# Side chains at the interface with an SRPBCC family protein

The target is an SRPBCC family protein from an Ignavibacteriota bacterium, or possibly one domain of it.

Target sequence: MYRLERTQIFNLPIEKVFSFFQSPENLEVITPDELSFKIKTPKPLIMKEGAVFDYKIKLGFIPFPWKTLITKYNPPFVFQDIQTFGPYKKWEHTHEFIDLGDKTKMIDTVEYDLFPKFLRSFAHKLYVKNQVEKIFDHRYEILENMFSENKKLEEIYQ

Starting minibinder sequence: GKKEKKEFAEKLEKLFLDLIKEKKPEDITDEDIEKASKKYGITPEEVAEAFFLHGVVIILLDPDFDYDNIFTEENIKKFIDVYLSQ

Predicted structure:
């Protein structure tokens, strides 16, 4: 079982920040191009507890379907999704938001595990950890650029 | 290119087969991988990537497969065939 956490502060009210992150279309925008992340679920995309979203990604040379389920949804404070079918043994992704007044703190957490069971530590240490970290480092960098002014998030979103 | 990809695939297949020749997959150590890495000229990072992707390929081909027994001669050959078809 492996865990990655990133904390980021946004110069926007919590409702605006939450609204951005709960949109699967916006999550596609902040995902690295290398994953070829595509939403396959027909519109409209409705975020709620129990919502299922279908994606397609590319891992190295392998196109792979990725299906998720929203397991927690308490706006504007938290939402969580789990992988129900995908390339990992476990993938649980939590977005938590803390109201700081005119700012918002987001805690972005992934708990994941790998196939196969054996040599898991070796594969993680030398390859998978870096690949997961790249995804969230990329998200951090894009979001830093988006949040340099209060209105930029809305402009990019539209 | 195509020739370099085929040469890498042949070395990788031999490396994986050597790892399971004398030991069950659960008994393979980091030292075993380091020795095999030097023998075949494949970096440990490349071995880790290939090992992860081999599992991903087998899941895609057979979602109900027994993951505890995924690293086998048959599955190694399936992975190499898929790798070369790309």
């Amino acid at each position: 079982m492996y865990r990655l956490e990133r904390t980021q502060i946004f110069n926007l009210p919590i409702e605006k920040v939450f609204s951005f992150f709960q949109s699967p279309e916006n999550l596609e925008v902040i995902t690295p191009d290398e994953l070829s992340f595509k939403i396959k679920t027909p519109k409209p995309l409705i975020m709620k507890e129990g919502a299922v979203f279908d994606y397609k990604i590319k891992l190295g040379f392998i196109p792979f379907p990725w299906k998720t389920l929203i397991t927690k949804y308490n706006p504007p404070f938290v939402f969580q999704d789990i992988q129900t079918f995908g390339p990992y043994k476990k993938w649980e992704h939590t977005h938590e938001f803390i109201d700081l007044g005119d700012k918002t703190k987001m805690i972005d957490t992934v708990e994941y595990d790998l196939f196969p069971k054996f040599l898991r530590s070796f594969a993680h240490k030398l390859y998978v950890k870096n690949q997961v970290e790249k995804i969230f480092d990329h998200r951090y960098e894009i979001l830093e650029n988006m949040f340099s002014e209060n209105k930029k998030l809305e402009e990019i979103y539209q | 290119g195509k020739k370099e990809k085929k040469e890498f695939a042949e070395k990788l297949e031999k490396l994986f087969l050597d790892l399971i020749k004398e030991k069950k997959p659960e008994d393979i150590t980091d030292e075993d991988i380091e020795k095999a890495s030097k023998k075949y000229g494949i970096t440990p990072e490349e071995v880790a990537e290939a090992f992860f992707l081999h599992g991903v390929v087998i899941i895609l081909l057979d979602p109900d497969f027994d993951y505890d027994n995924i690293f086998t001669e048959e599955n190694i050959k399936k992975f190499i065939d898929v790798y070369l078809s790309q």

Every structure and binding outcome here is computed rather than measured.

## E to V at position 49, V to L at 56, F to M at 71

Suppose we put V49, L56 and M71 into the starting binder, our template. Would that be an upgrade? No, a large predicted downgrade. The original residues touch target Y127, a hydrophobic patch around F64, and F118, respectively. The candidate has no reliable placement, so we cannot apportion blame.

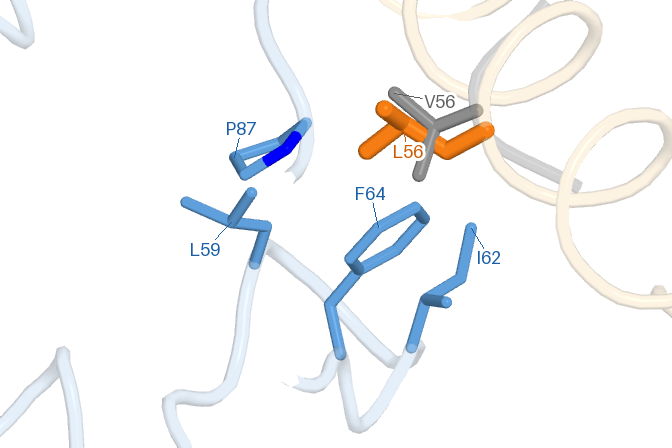
V to L at position 56 beside target L59, I62, F64 and P87, with the old side chain gray, the new orange and the target blue. These views use one predicted model apiece and draw its polar contacts as dashes; only those that persist from model to model count as bonds in the text.

## D to E at position 30, E to D at 49, I to G at 70

Someone claims that E30, D49 and G70 would impair recognition. True? True, and severely, the prediction says. No trustworthy pose emerges. Glycine removes the side chain that meets target P116 and F118, but either acidic swap could also contribute.

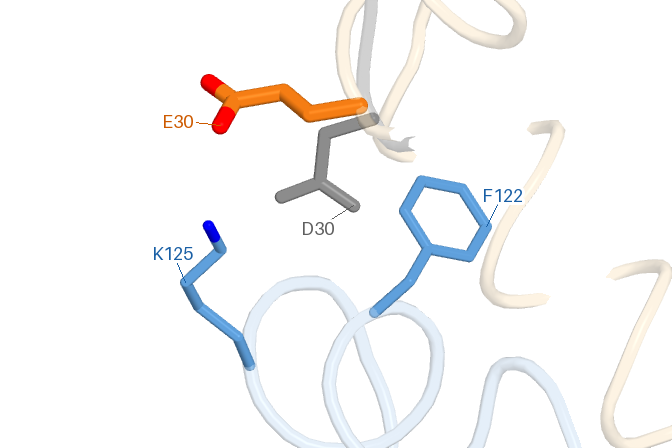
D to E at position 30, overlaid on the template's pose, near target F122 and K125.

## E to K at position 45, V to P at 56

Could K45 and P56 cost the binder some grip? Yes, the modelled grip loosens greatly. K45 gains contact with target L126, but P56 trades target I62 for F115 and the binder shifts. Both sit in helix 3, which proline may distort because it lacks a backbone hydrogen-bond donor.

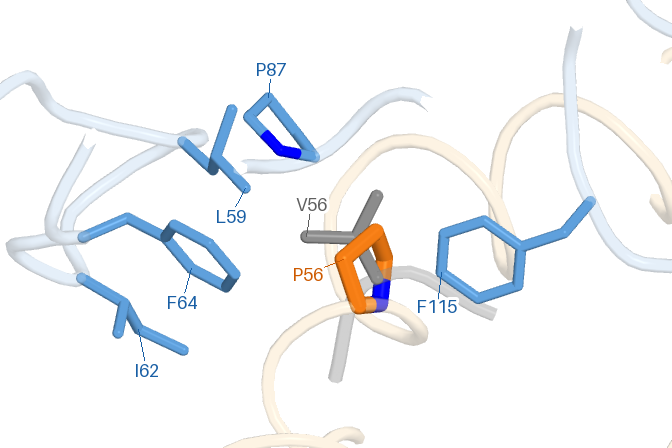
V to P at position 56 with target L59, I62, F64, P87 and F115.

## D to R at position 30, D to S at 68, Q to F at 86

Do R30, S68 and F86 make a weaker or stronger partner? Much weaker, by prediction. R30 leans on target F122, S68 loses a faint touch on K117 and F118, and F86 moves from target F61 to P63. The pose shifts; repulsion between R30 and target K125 is one possible cause.

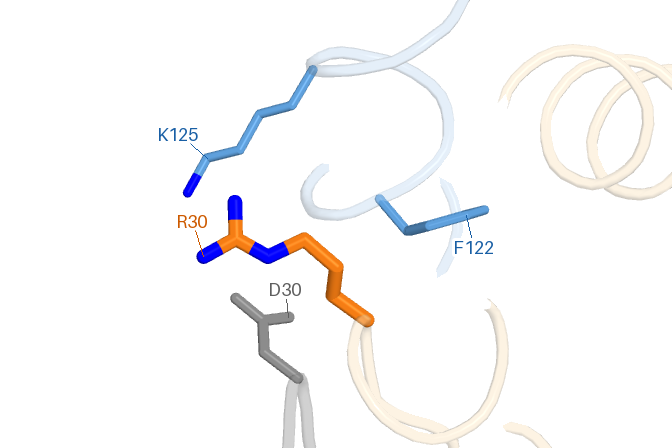
D to R at position 30 near target F122 and K125.

## S to A at position 37, Y to P at 67

Are A37 and P67 expected to increase affinity? Yes, an increase is expected, and this candidate becomes the template. Position 37 has no lasting target contact either way, and P67 keeps the tyrosine's contact with target F115. Binder F51 moves from target P116 and F118 to F122. The contacts explain little; perhaps alanine steadies helix 2 or proline stiffens its loop.

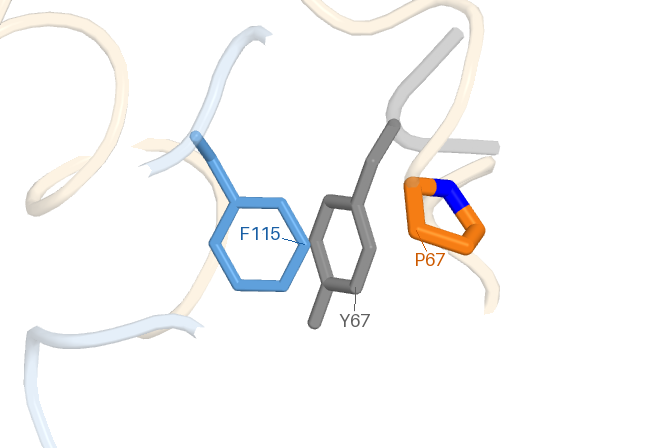
Y to P at position 67 beside target F115.

## E to K at position 26, E to Q at 49

Consider K26 with Q49. Does the pair raise, lower or preserve binding? It sharply lowers predicted binding. The template's E26 rests on target F118 and its E49 on Y127, but the candidate cannot be placed with confidence. Even a similarly sized amide may be a poor substitute at 49.

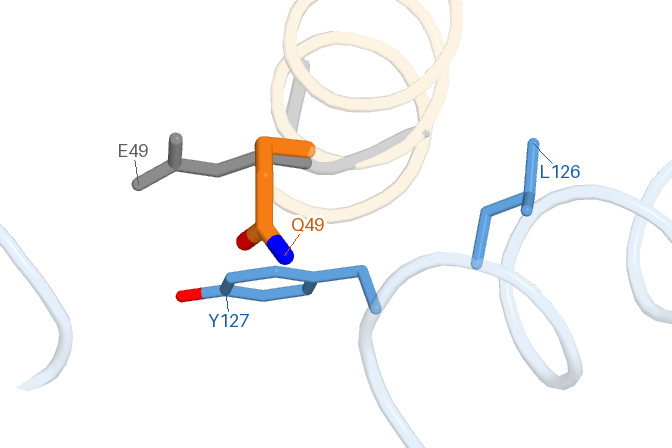
E to Q at position 49, overlaid on the template's pose, near target L126 and Y127.

## E to K at position 26, F to I at 51, G to A at 55

Would K26, I51 and A55 be an upgrade? Yes, a large predicted upgrade, and all three enter the template. K26 still meets target F118. I51 keeps target L119 and F122 and adds P116 and A123, while A55 reaches F115, which glycine did not. Binder D68 gains a salt bridge to target K117.

A smaller side chain at 51 may seat helix 3 more snugly, and alanine favors helices, though neither is tested alone. Since K26 is tolerated here, Q49 becomes the likelier culprit in the previous candidate.

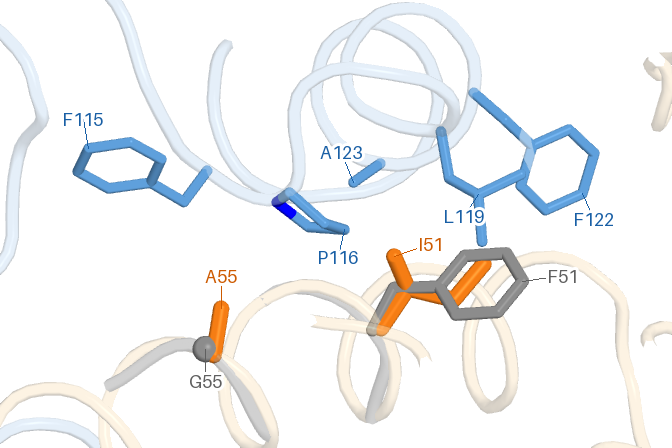
F to I at position 51 and G to A at 55 with target F115, P116, L119, F122 and A123.

## D to L at position 30, E to M at 45, L to F at 53

Is it true that L30, M45 and F53 would impair recognition? Yes, predicted recognition suffers badly, with no dependable pose. In this template, D30 forms a salt bridge with target K125, which leucine cannot. Phenylalanine may also crowd the spot where L53 meets target L59 and I62. E45 only grazes the target.

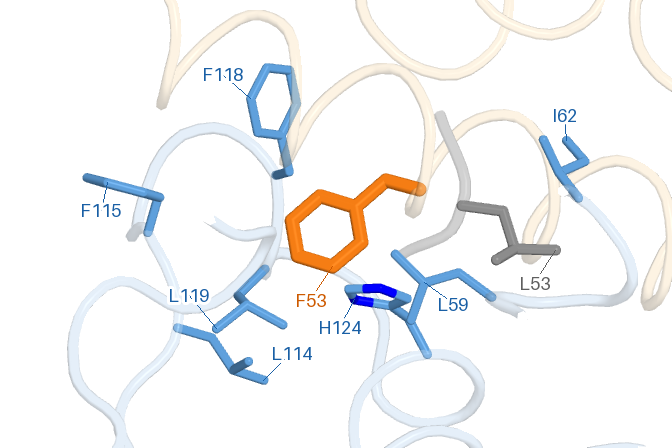
L to F at position 53 with target residues including L59, I62 and F115.

## H to E at position 54, I to F at 59

Could E54 and F59 loosen the grip? Yes, the computed grip loosens. E54 gives up the histidine's contact with target P116, and F59 trades target F64 for F85 while keeping F115. Binder V56 loses target L59 and I62, so the contacts gained nearby apparently fail to compensate.

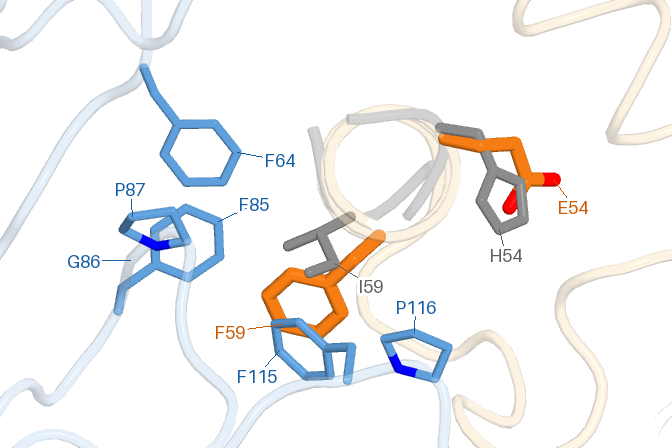
H to E at position 54 and I to F at 59 with target F64, F85, F115 and P116.

## F to L at position 52, A to S at 55

Is the candidate with L52 and S55 weaker or stronger? Far weaker, it appears from the model. L52 retains target Y127 and V128 but loses Y88 and L114. S55 adds a hydrogen bond to the backbone of target F115, yet that seemingly cannot replace the aromatic ring's reach.

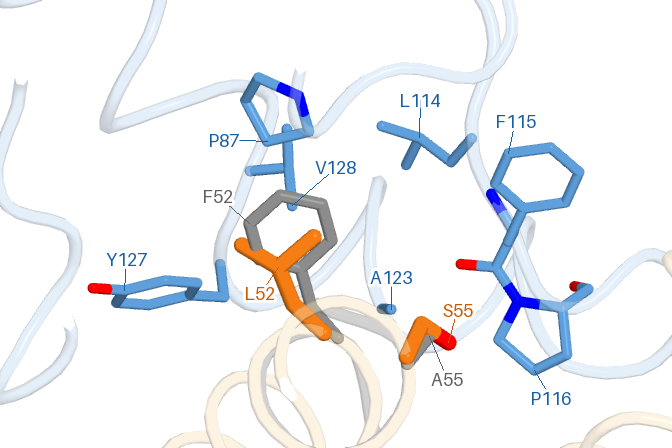
F to L at position 52 and A to S at 55 with target L114, F115, Y127 and V128.

## E to D at position 45, Y to W at 83

Should we expect higher affinity from D45 and W83? No, a large decrease is expected. D45 loses only a light touch on target L126 and Y127. W83, in helix 4, leaves target F61, as does binder F79, suggesting that the larger ring disturbs their shared packing.

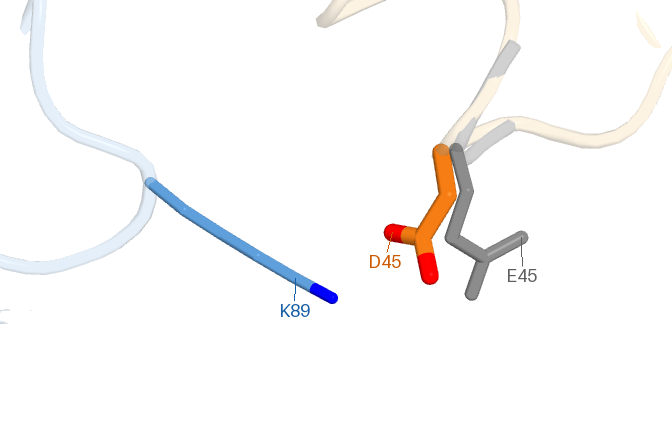
E to D at position 45 near target K89, with the old binder overlaid on the new pose.

## D to M at position 30, L to F at 53

Do M30 and F53 raise, lower or preserve binding? They lower it steeply in the prediction, leaving no credible pose. Again the acid facing target K125 disappears while a ring replaces leucine beside target L59 and I62, so the two effects remain entangled.

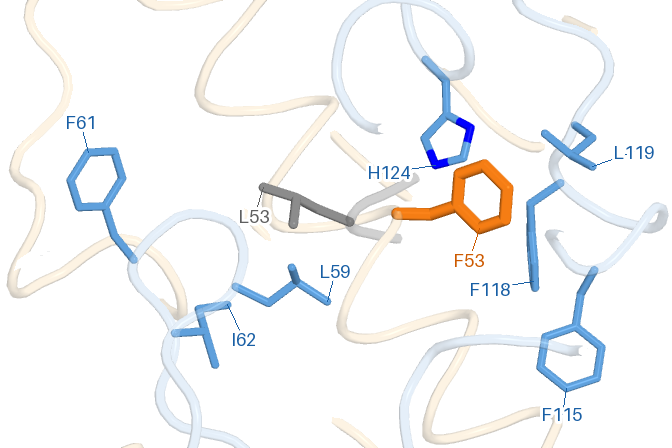
L to F at position 53 with target residues including L59, F61 and I62.

## K to F at position 26, D to F at 30

Suppose we install F26 and F30. An upgrade? No, a major predicted downgrade, with the placement uncertain. Rings might seem suited to target F118 and F122, which the old residues touch. But L53 is intact this time, adding to the suspicion that the charge at 30 matters.

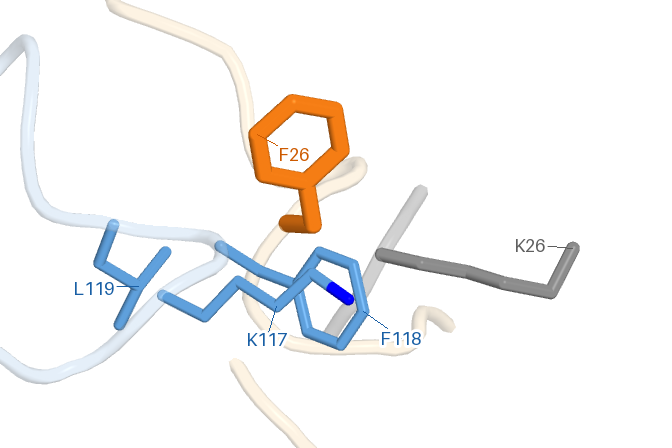
K to F at position 26, overlaid on the template's pose, near target K117, F118 and L119.

## E to M at position 49, F to I at 52, P to A at 67

Would M49, I52 and A67 impair recognition? Yes, heavily, as modelled. M49 and A67 keep their contacts with target Y127 and F115, respectively. I52 gains target A123 but, like leucine, loses Y88 and L114, again suggesting that this pocket needs the ring.

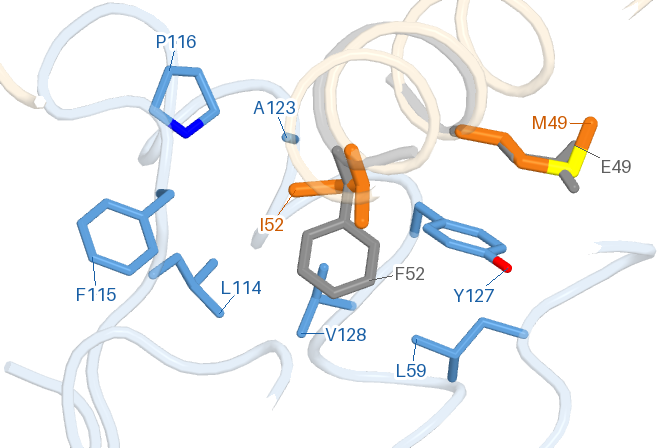
E to M at position 49 and F to I at 52 with target L114, A123, Y127 and V128.

## A to R at position 48, Y to H at 83

Could R48 and H83 cost some grip? Yes, much of the predicted grip goes, and no convincing pose remains. A48 nestles against target F122, A123 and L126, probably leaving little room for arginine. Histidine also offers target F61 a smaller, more polar ring.

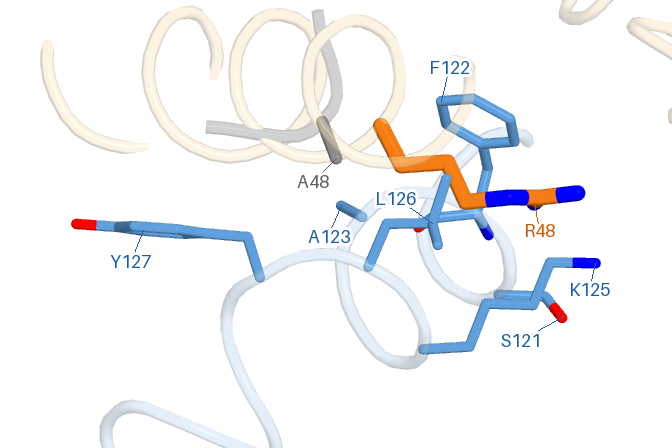
A to R at position 48, overlaid on the template's pose, near target F122, A123 and L126.

## E to W at position 34, V to M at 57

Do W34 and M57 make a weaker or stronger partner? Apparently neither, by computation, so the template stays. W34 contacts target F122 as glutamate did, while M57 only brushes I62, which valine sat against. Extra bulk brings no evident benefit.

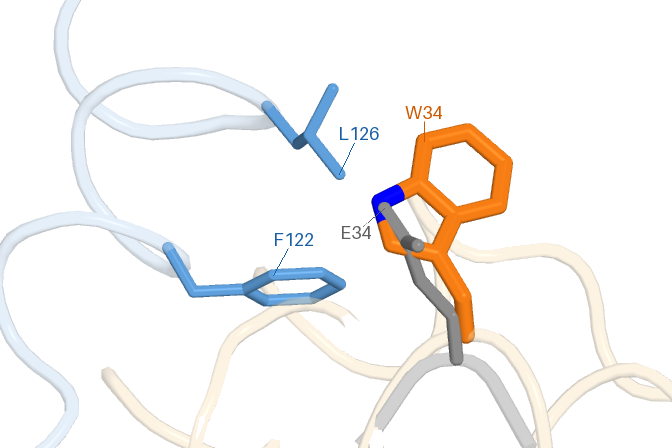
E to W at position 34 beside target F122 and L126.

## V to A at position 56, I to L at 58, I to P at 70

Are A56, L58 and P70 expected to increase affinity? No, a decrease is expected. A56 keeps target F64 but loses L59, I62 and P87, probably underfilling that patch. Position 58 stays off the target, P70 moves from target F115 to P116, and binder D68 loses its salt bridge.

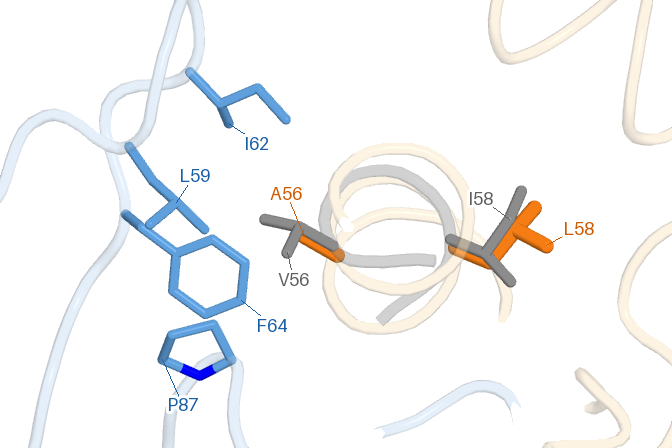
V to A at position 56 and I to L at 58 with target L59, I62, F64 and P87.

## E to A at position 34, E to T at 45, Q to S at 86

Consider A34, T45 and S86. Does binding rise, fall or hold? Predicted binding holds, and the template is kept. A34 eases off target F122, T45 still skims L126 and Y127, and S86 retains F61. These positions appear forgiving of smaller residues.

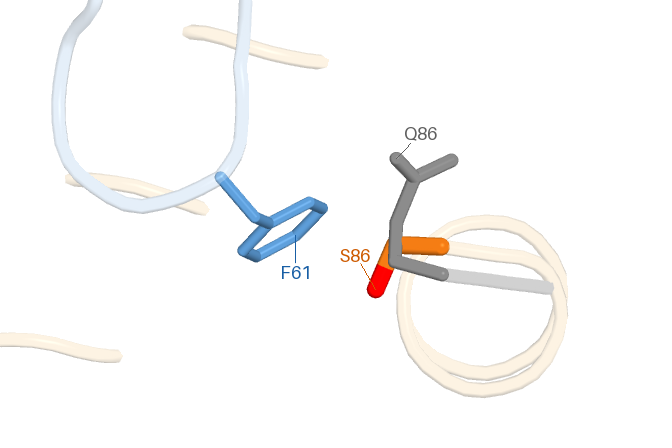
Q to S at position 86 beside target F61.

## What this target wants

The best design carries S to A at position 37, Y to P at 67, E to K at 26, F to I at 51 and G to A at 55. It is predicted to bind far better than the start, with a confidently modelled interface.

Final sequence: GKKEKKEFAEKLEKLFLDLIKEKKPKDITDEDIEKAAKKYGITPEEVAEAIFLHAVVIILLDPDFDPDNIFTEENIKKFIDVYLSQ

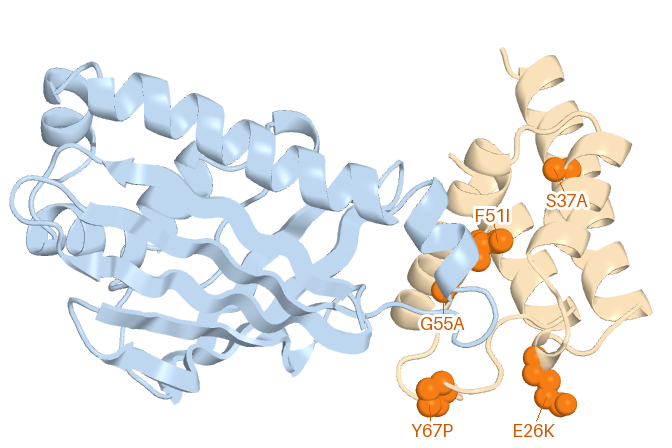
The final complex, target pale blue and binder pale orange, with side chains that differ from the start as orange spheres.

The predictions favor a closely fitted, hydrophobic helix 3. Binder A48 and A55 are small, I51 spans target P116, L119, F122 and A123, and aromatic F52 reaches target Y88 and L114. Medium aliphatic L53, V56 and I59 cover the target's L59, I62 and F64 patch.

Around that core, they favor binder P67 against target F115, F79 and Y83 against target F61, and acidic D30 and D68 opposite target K125 and K117. Every candidate replacing binder D30, E49, F52, V56 or Y83 fares worse, though always alongside other substitutions. The predictions also argue against proline within helix 3 and added bulk at 48 or 53, while positions 34, 57 and 86 allow some freedom.